Target, an AP-4 complex subunit sigma-1/sw-like protein from Daphnia: MFRFCAISNLNGEVKFSHYFESVLCAVTNLEREVVQECLNTGDKQGVIKRSDCLAVFKREGILCVVIGAVPSANVNIASDLLHCFAFILTNHLKNKTEMQTVHNKEVIHNILTQMVRGSVLETRISHIPALHDFQMQGGSEY

Starting binder, a nanobody (VHH): QVQLVESGGGLVQAGGSLRLSCAASGSIAGALLLGWYRQAPGKQRELVAAIMRPGTIIYADSVKGRFTLSRDNAKNTVYLQMNSLKPEDTAVYYCNVYTGTAYWGQGTQVTVSS

A model of the two together, with the target as the first chain:
Amino acid sequence: MFRFCAISNLNGEVKFSHYFESVLCAVTNLEREVVQECLNTGDKQGVIKRSDCLAVFKREGILCVVIGAVPSANVNIASDLLHCFAFILTNHLKNKTEMQTVHNKEVIHNILTQMVRGSVLETRISHIPALHDFQMQGGSEY
Amino acid sequence: QVQLVESGGGLVQAGGSLRLSCAASGSIAGALLLGWYRQAPGKQRELVAAIMRPGTIIYADSVKGRFTLSRDNAKNTVYLQMNSLKPEDTAVYYCNVYTGTAYWGQGTQVTVSS
């Protein structure tokens, strides 16, 4: 189960947030902490495993793109989402700067909503009882 | 290495339909993203529609409800059914396959006259 998408600059300042679930108050500090951990690795892409979150990230020039999911999420599904989103962001939207990210926020929200609107889940904010209750059994093969 | 060949473009009157095909030289079953982009004269290339693994399809707002993206893995082919065509749909349409590496076709012209 996916929880958020964040786009930050390389100083860790989040410029865009999209929430796939309604537990908004549970993710604000989490996304800031996760973005900082992603940047602290110094890597262009990677996986951050925490007790409260599984995150995948990719740097796109001066931006860092982060997808956060429940700790039990399938890392391959999360990585697929990240790479697809990053490709669309850079190749379709030509989104390379903080200003472009702010300018494009409605289009980016629409794209993320469509990408995660799978067969059973709403992508708008909704209340979720606990962050650790979900086990993601994703990764249907093609 | 994947090579892509688009077909099905042409001239059509407003309100008409076209079906674009993109034949791939190799398997597309494992692709992360498959889709169509278009570029009108003097404009930037834009996303039209894409299928992402595991099967979710995304559409640009301007084509939603009019265009339908599909795939046939046995034929290694991606299709774009374009209905209710408008003059503003006039563009060169490019097929794209993304596997971690992006592959692009040479494009097929679609021209919609009033």

The site is a mainly helical face of the target, with nonpolar L81, C84, F87, I88 and M115 alongside the more polar D80, H83, H92 and Q114. The nanobody meets it with all three CDR loops and part of its framework. Numbering is sequential along each chain, with no antibody scheme, and every change is made in the binder. All structures and outcomes here are computed predictions, with no binding measured.

## Variant 1: M52->F

M52, in CDR2, rests against target L81, C84 and M115. Built from the starting design, the M52->F variant is predicted to be the stronger binder, and it becomes the incumbent.

F52 keeps those contacts and also reaches target D80. Elsewhere, binder L32 now touches target C84, and binder Y37 touches target N91. A broad, rigid ring probably covers this nonpolar patch better than a flexible methionine.

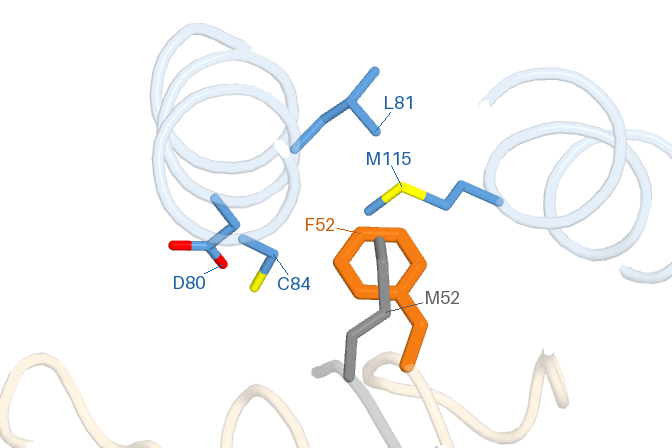
M52->F beside target D80, L81, C84 and M115, with the old side chain gray, the new one orange and target residues blue. Throughout, dashed lines are the polar contacts of just the one model drawn; the text goes by what most predictions agree on, which may be fewer bonds.

## Variant 2: L32->I

L32, in CDR1, lies against target D80 and C84. When it becomes isoleucine, the modelled affinity slips, so L32 stays.

I32 holds on to C84 but loses D80, and binder Y37 parts from target N91. Isoleucine branches closer to the backbone than leucine, which may leave it the wrong shape to span both residues.

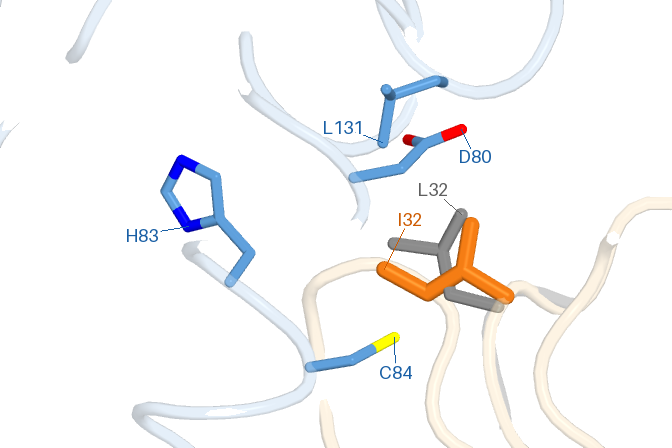
L32->I overlaid near target D80, H83, C84 and L131.

## Variant 3: Y98->M

Y98, in CDR3, packs against target C84 and F87. With Y98->M, affinity for the target is expected to decrease sharply, and the incumbent stands.

M98 touches F87 and H83 but not C84. The binder shifts, breaking the contacts of its L32 with target C84 and its Y37 with target N91. Something about tyrosine's shape or polar tip seems to set how the binder sits, and nonpolar bulk alone does not replace it.

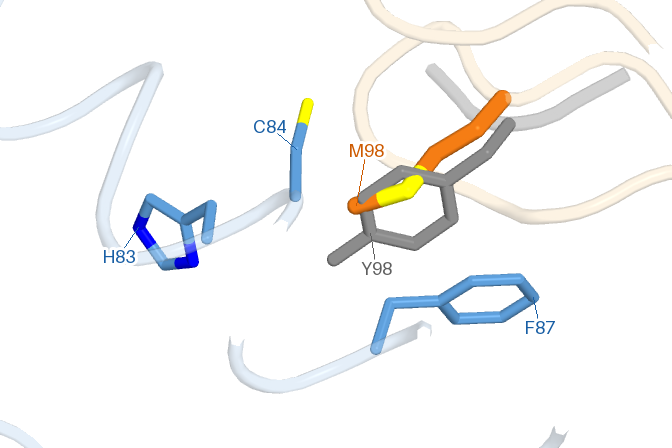
Y98->M with target H83, C84 and F87.

## Variant 4: L33->Y, R53->H, Y98->D

L33 in CDR1 touches target C84, F87 and I88, R53 in CDR2 forms a salt bridge with target D80, and Y98 leans on target C84 and F87. Together, these changes render the binder far less potent in the prediction, and none is kept.

The variant has no reliable placement on the target. Tyrosine could crowd the space at 33, histidine probably gives up the salt bridge, and aspartate brings charge to a nonpolar surface. Their shares of the loss cannot be separated.

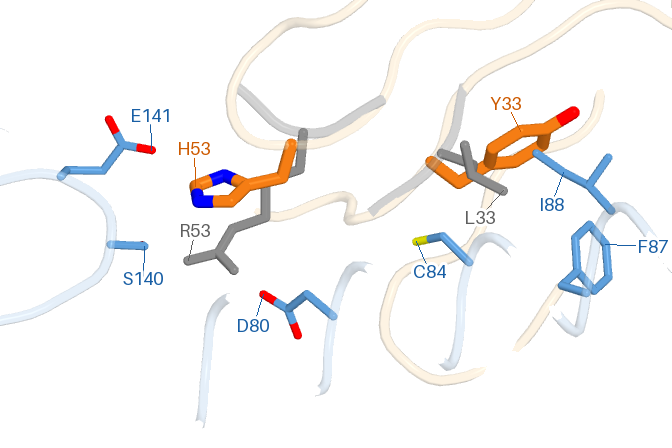
R53->H and L33->Y overlaid near target D80, C84, F87 and I88.

## Variant 5: G30->S, Y59->H, T99->N

G30 in CDR1 and T99 in CDR3 have no lasting contact with the target, while Y59 in CDR2 makes a backbone hydrogen bond to target Q114. The variant is predicted to bind more tightly than the incumbent, and all three changes carry forward.

H59 keeps the same bond, and S30 and N99 make no consistent contact. The contacts do not explain the gain, and no single change can be credited.

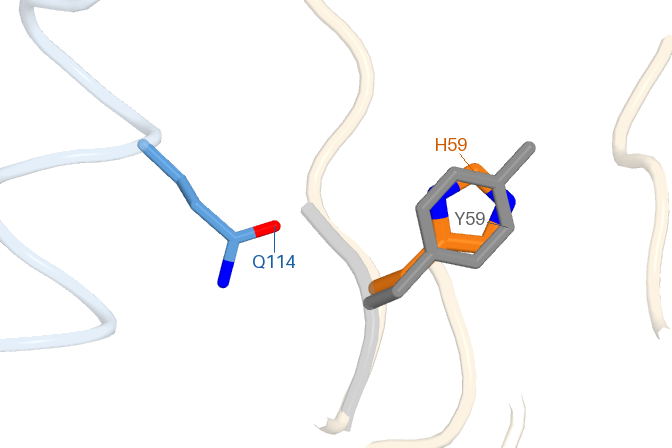
Y59->H next to target Q114.

## Variant 6: P54->T

P54, in CDR2, has no persistent target contact in the incumbent. The P54->T variant is computed to be much the weaker binder, so proline stays.

T54 touches target N76 and D80 and hydrogen-bonds to D80, but the binder adopts a different pose. Proline restricts the backbone and may hold CDR2 in a useful shape, whose loss the new contacts do not offset.

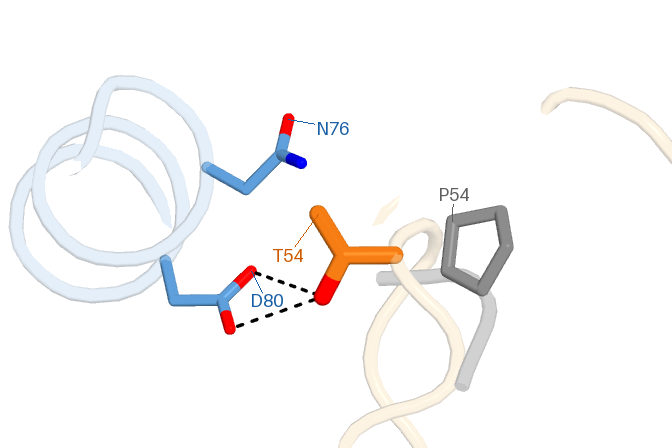
P54->T overlaid near target N76 and D80.

## Variant 7: L33->S

L33 sits against target C84, F87 and I88. With serine in its place, predicted affinity falls steeply, and the change is dropped.

The model finds no dependable pose. Small, polar serine would probably leave this hydrophobic cluster poorly covered, suggesting that L33 is an anchor.

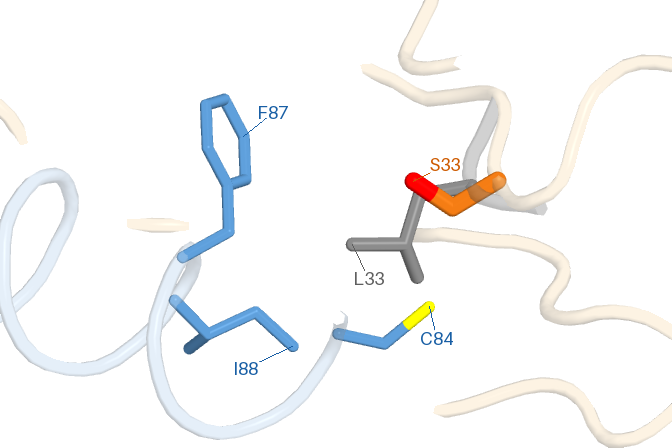
L33->S overlaid near target C84, F87 and I88.

## Variant 8: Y98->F

In the current incumbent, Y98 contacts target H83, C84 and F87. If its hydroxyl is removed by Y98->F, affinity is expected to decrease greatly. Tyrosine stays.

F98 retains H83 and F87 but, like M98, misses C84. The pose moves, binder Y37 and R45 lose target N91, and binder W104 loses target F87. An aromatic ring is apparently not enough. The hydroxyl may help position the side chain, although no hydrogen bond from it to the target is seen.

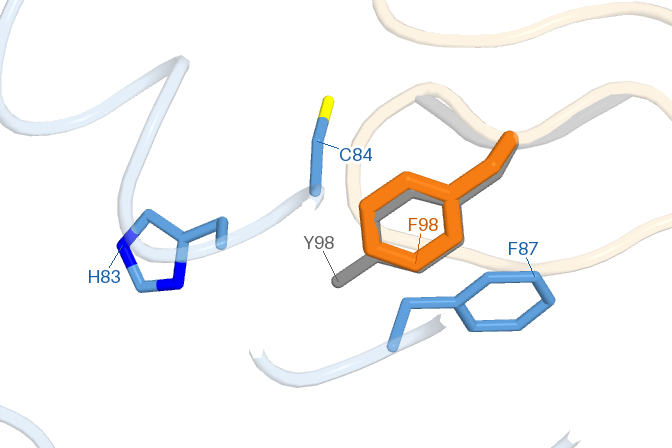
Y98->F overlaid near target H83, C84 and F87.

## Variant 9: A102->L

A102, in CDR3, touches target F87. A102->L leaves the binder far less potent in the model and is not kept.

No convincing pose emerges. Binder N96 and Y98 also gather around target F87, so there may be room here only for a small side chain.

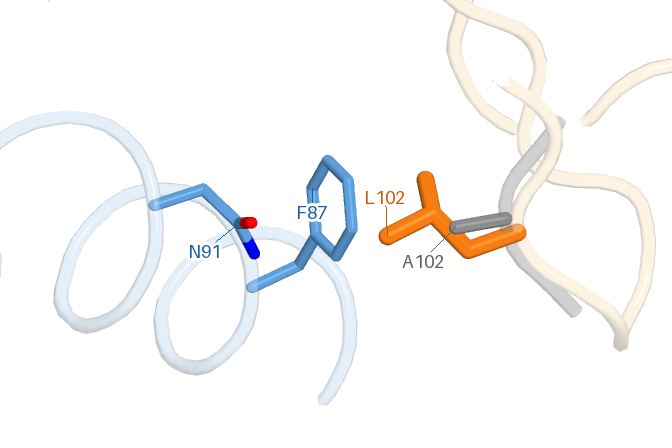
A102->L overlaid near target F87 and N91.

## Variant 10: G100->R

G100, in CDR3, makes no regular contact with the target. The modelled complex with G100->R is tighter than the incumbent's, and this variant takes over.

R100 forms a salt bridge with target D80, hydrogen-bonds to S79 and lies against H83. Its length and positive charge suit this acidic, polar edge of the site, which probably accounts for the gain. The framework contacts also rearrange: binder Q44 gains hydrogen bonds to the backbone of target H92 and K94, while binder Y37 and E46 leave target H92 and binder R45 loses its bond to target N91.

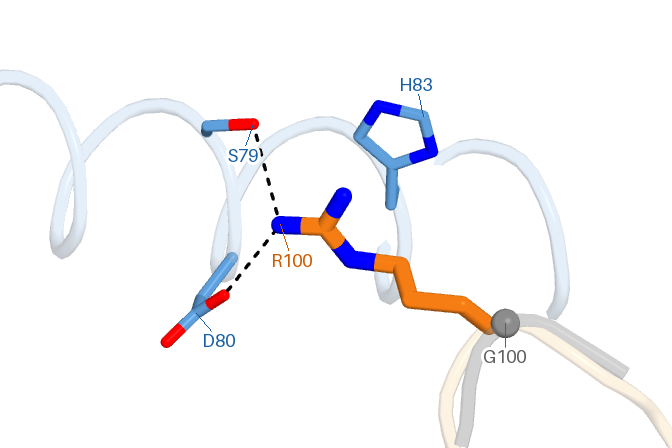
G100->R with target S79, D80 and H83.

## Variant 11: N99->T

N99 has no stable target contact, and N99->T restores the starting residue. The variant is predicted to be neither clearly stronger nor weaker, so the incumbent keeps N99.

T99 makes no lasting contact either. The choice between them seems to matter little, which hints that the gain in variant 5 came from its other changes, though the background now differs.

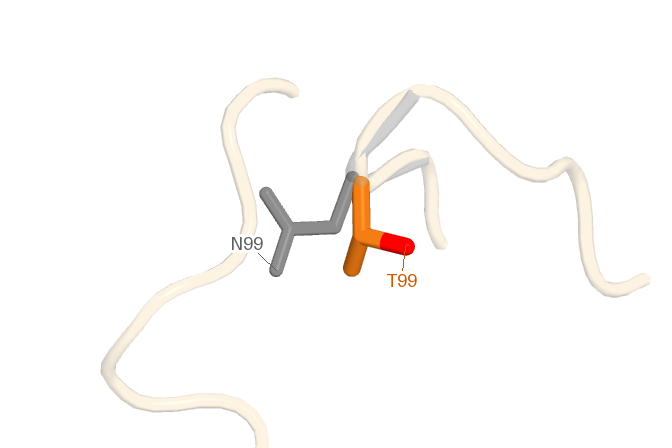
N99->T overlaid, with no target residue near enough to draw.

## Variant 12: T56->S

T56, in CDR2, rests on target M115. With T56->S, the computed affinity is roughly preserved, and the incumbent is unchanged.

S56 still touches M115 and adds a hydrogen bond to its backbone, while binder Q44 loses its bond to target H92. These effects may cancel, and threonine's methyl group appears dispensable.

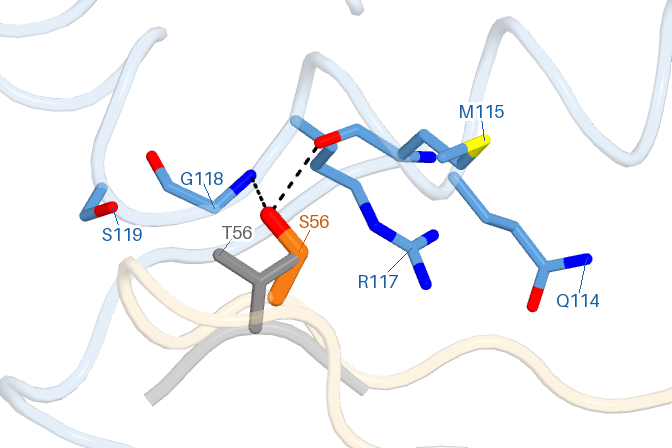
T56->S overlaid near target Q114, M115, R117, G118 and S119.

## Variant 13: P54->T

P54 still has no sustained target contact, and the same change is now made with R100 present. Affinity is expected to decrease sharply, so proline is retained.

This time T54 only grazes target E122. The binder shifts, its F52 loses target L81, and its Q44 loses the bond to target H92. A large predicted loss in both backgrounds, with different threonine contacts, supports a role for proline in shaping the loop.

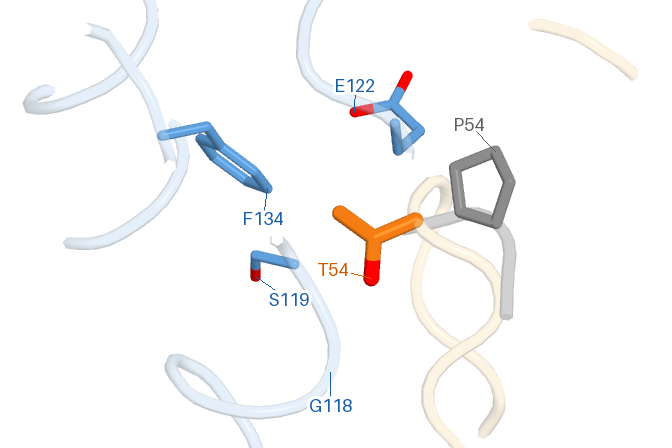
P54->T overlaid near target G118, S119, E122 and F134.

## Variant 14: F52->M

F52 covers target L81, C84 and M115. Returning it to methionine makes the binder less potent by prediction, so F52 remains.

M52 touches the same residues, but contacts change elsewhere. Binder Y98 loses target C84, and binder Q44 loses its bonds to target H92 and K94, while binder Y37, E46 and L47 settle against H92. In line with variant 1, the ring seems to fit better and may influence how the whole binder sits.

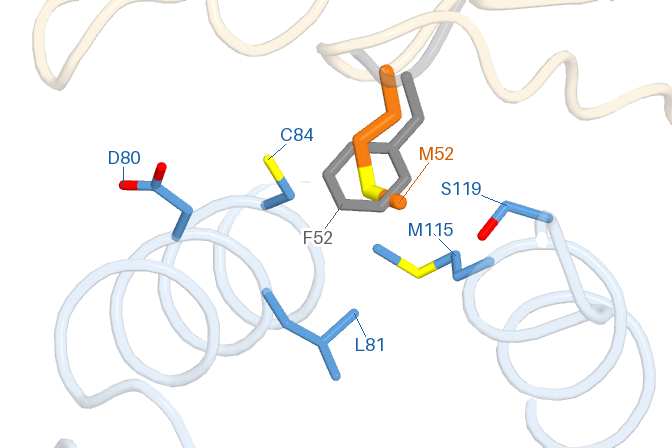
F52->M with target D80, L81, C84, M115 and S119.

## Variant 15: L32->I, P54->T, H59->Y

L32 touches target D80 and C84, P54 has no steady partner, and H59 makes a backbone hydrogen bond to target Q114. This variant is predicted to bind far less tightly than the incumbent and is set aside.

It has no trustworthy pose. L32->I and P54->T each lowered predicted affinity alone and could explain the result, so the effect of H59->Y remains unknown.

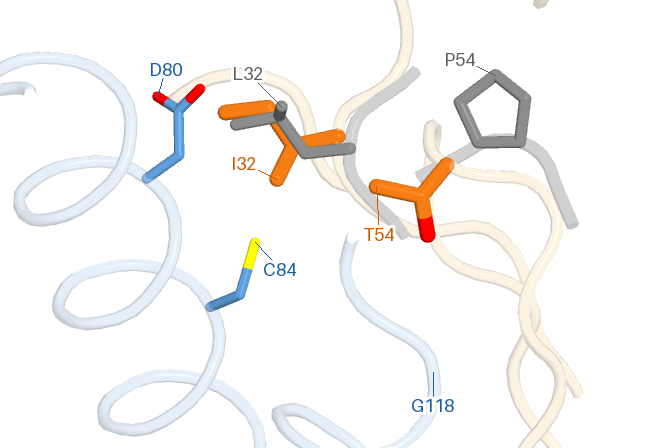
L32->I and P54->T overlaid near target D80, C84 and G118.

## The best design

Variant 10 is the best overall, carrying G30->S, M52->F, Y59->H, T99->N and G100->R. Its interface is modelled with confidence, and its predicted binding is far stronger than that of the starting design.

Final sequence: QVQLVESGGGLVQAGGSLRLSCAASGSIASALLLGWYRQAPGKQRELVAAIFRPGTIIHADSVKGRFTLSRDNAKNTVYLQMNSLKPEDTAVYYCNVYNRTAYWGQGTQVTVSS

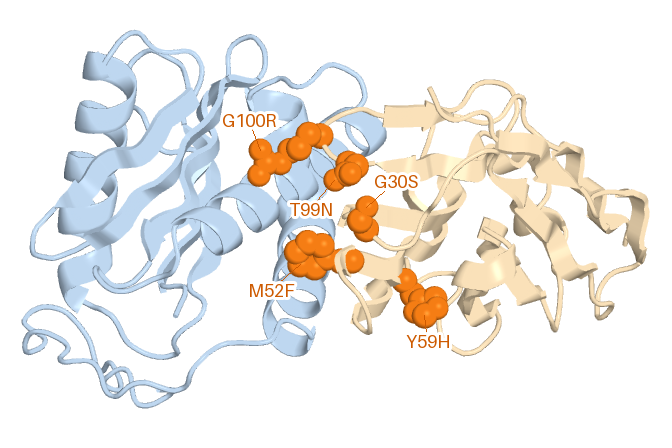
The whole final complex, with the target pale blue, the binder pale orange and side chains that differ from the start as orange spheres.

## What this target wants

The predictions favor closely fitted cover of the target's nonpolar face. That means phenylalanine at binder position 52 over target L81, C84 and M115, leucine at 32 against target D80 and C84, and leucine at 33 against target C84 and I88. Around target F87, they favor tyrosine at 98 and a small residue, alanine, at 102.

At the polar edge, they favor a long, positive side chain at 100, where arginine reaches target S79, D80 and H83. On the other side, histidine at 59 bonds to target Q114 through a backbone interaction that tyrosine also makes. Position 56 accepts threonine or serine, and 99 accepts asparagine or threonine.

The changes to avoid, as modelled, are isoleucine at 32, serine at 33, methionine at 52, methionine or phenylalanine at 98, and leucine at 102. Proline at 54 is best kept even without a steady target contact, since threonine there gives a large predicted loss despite touching the target.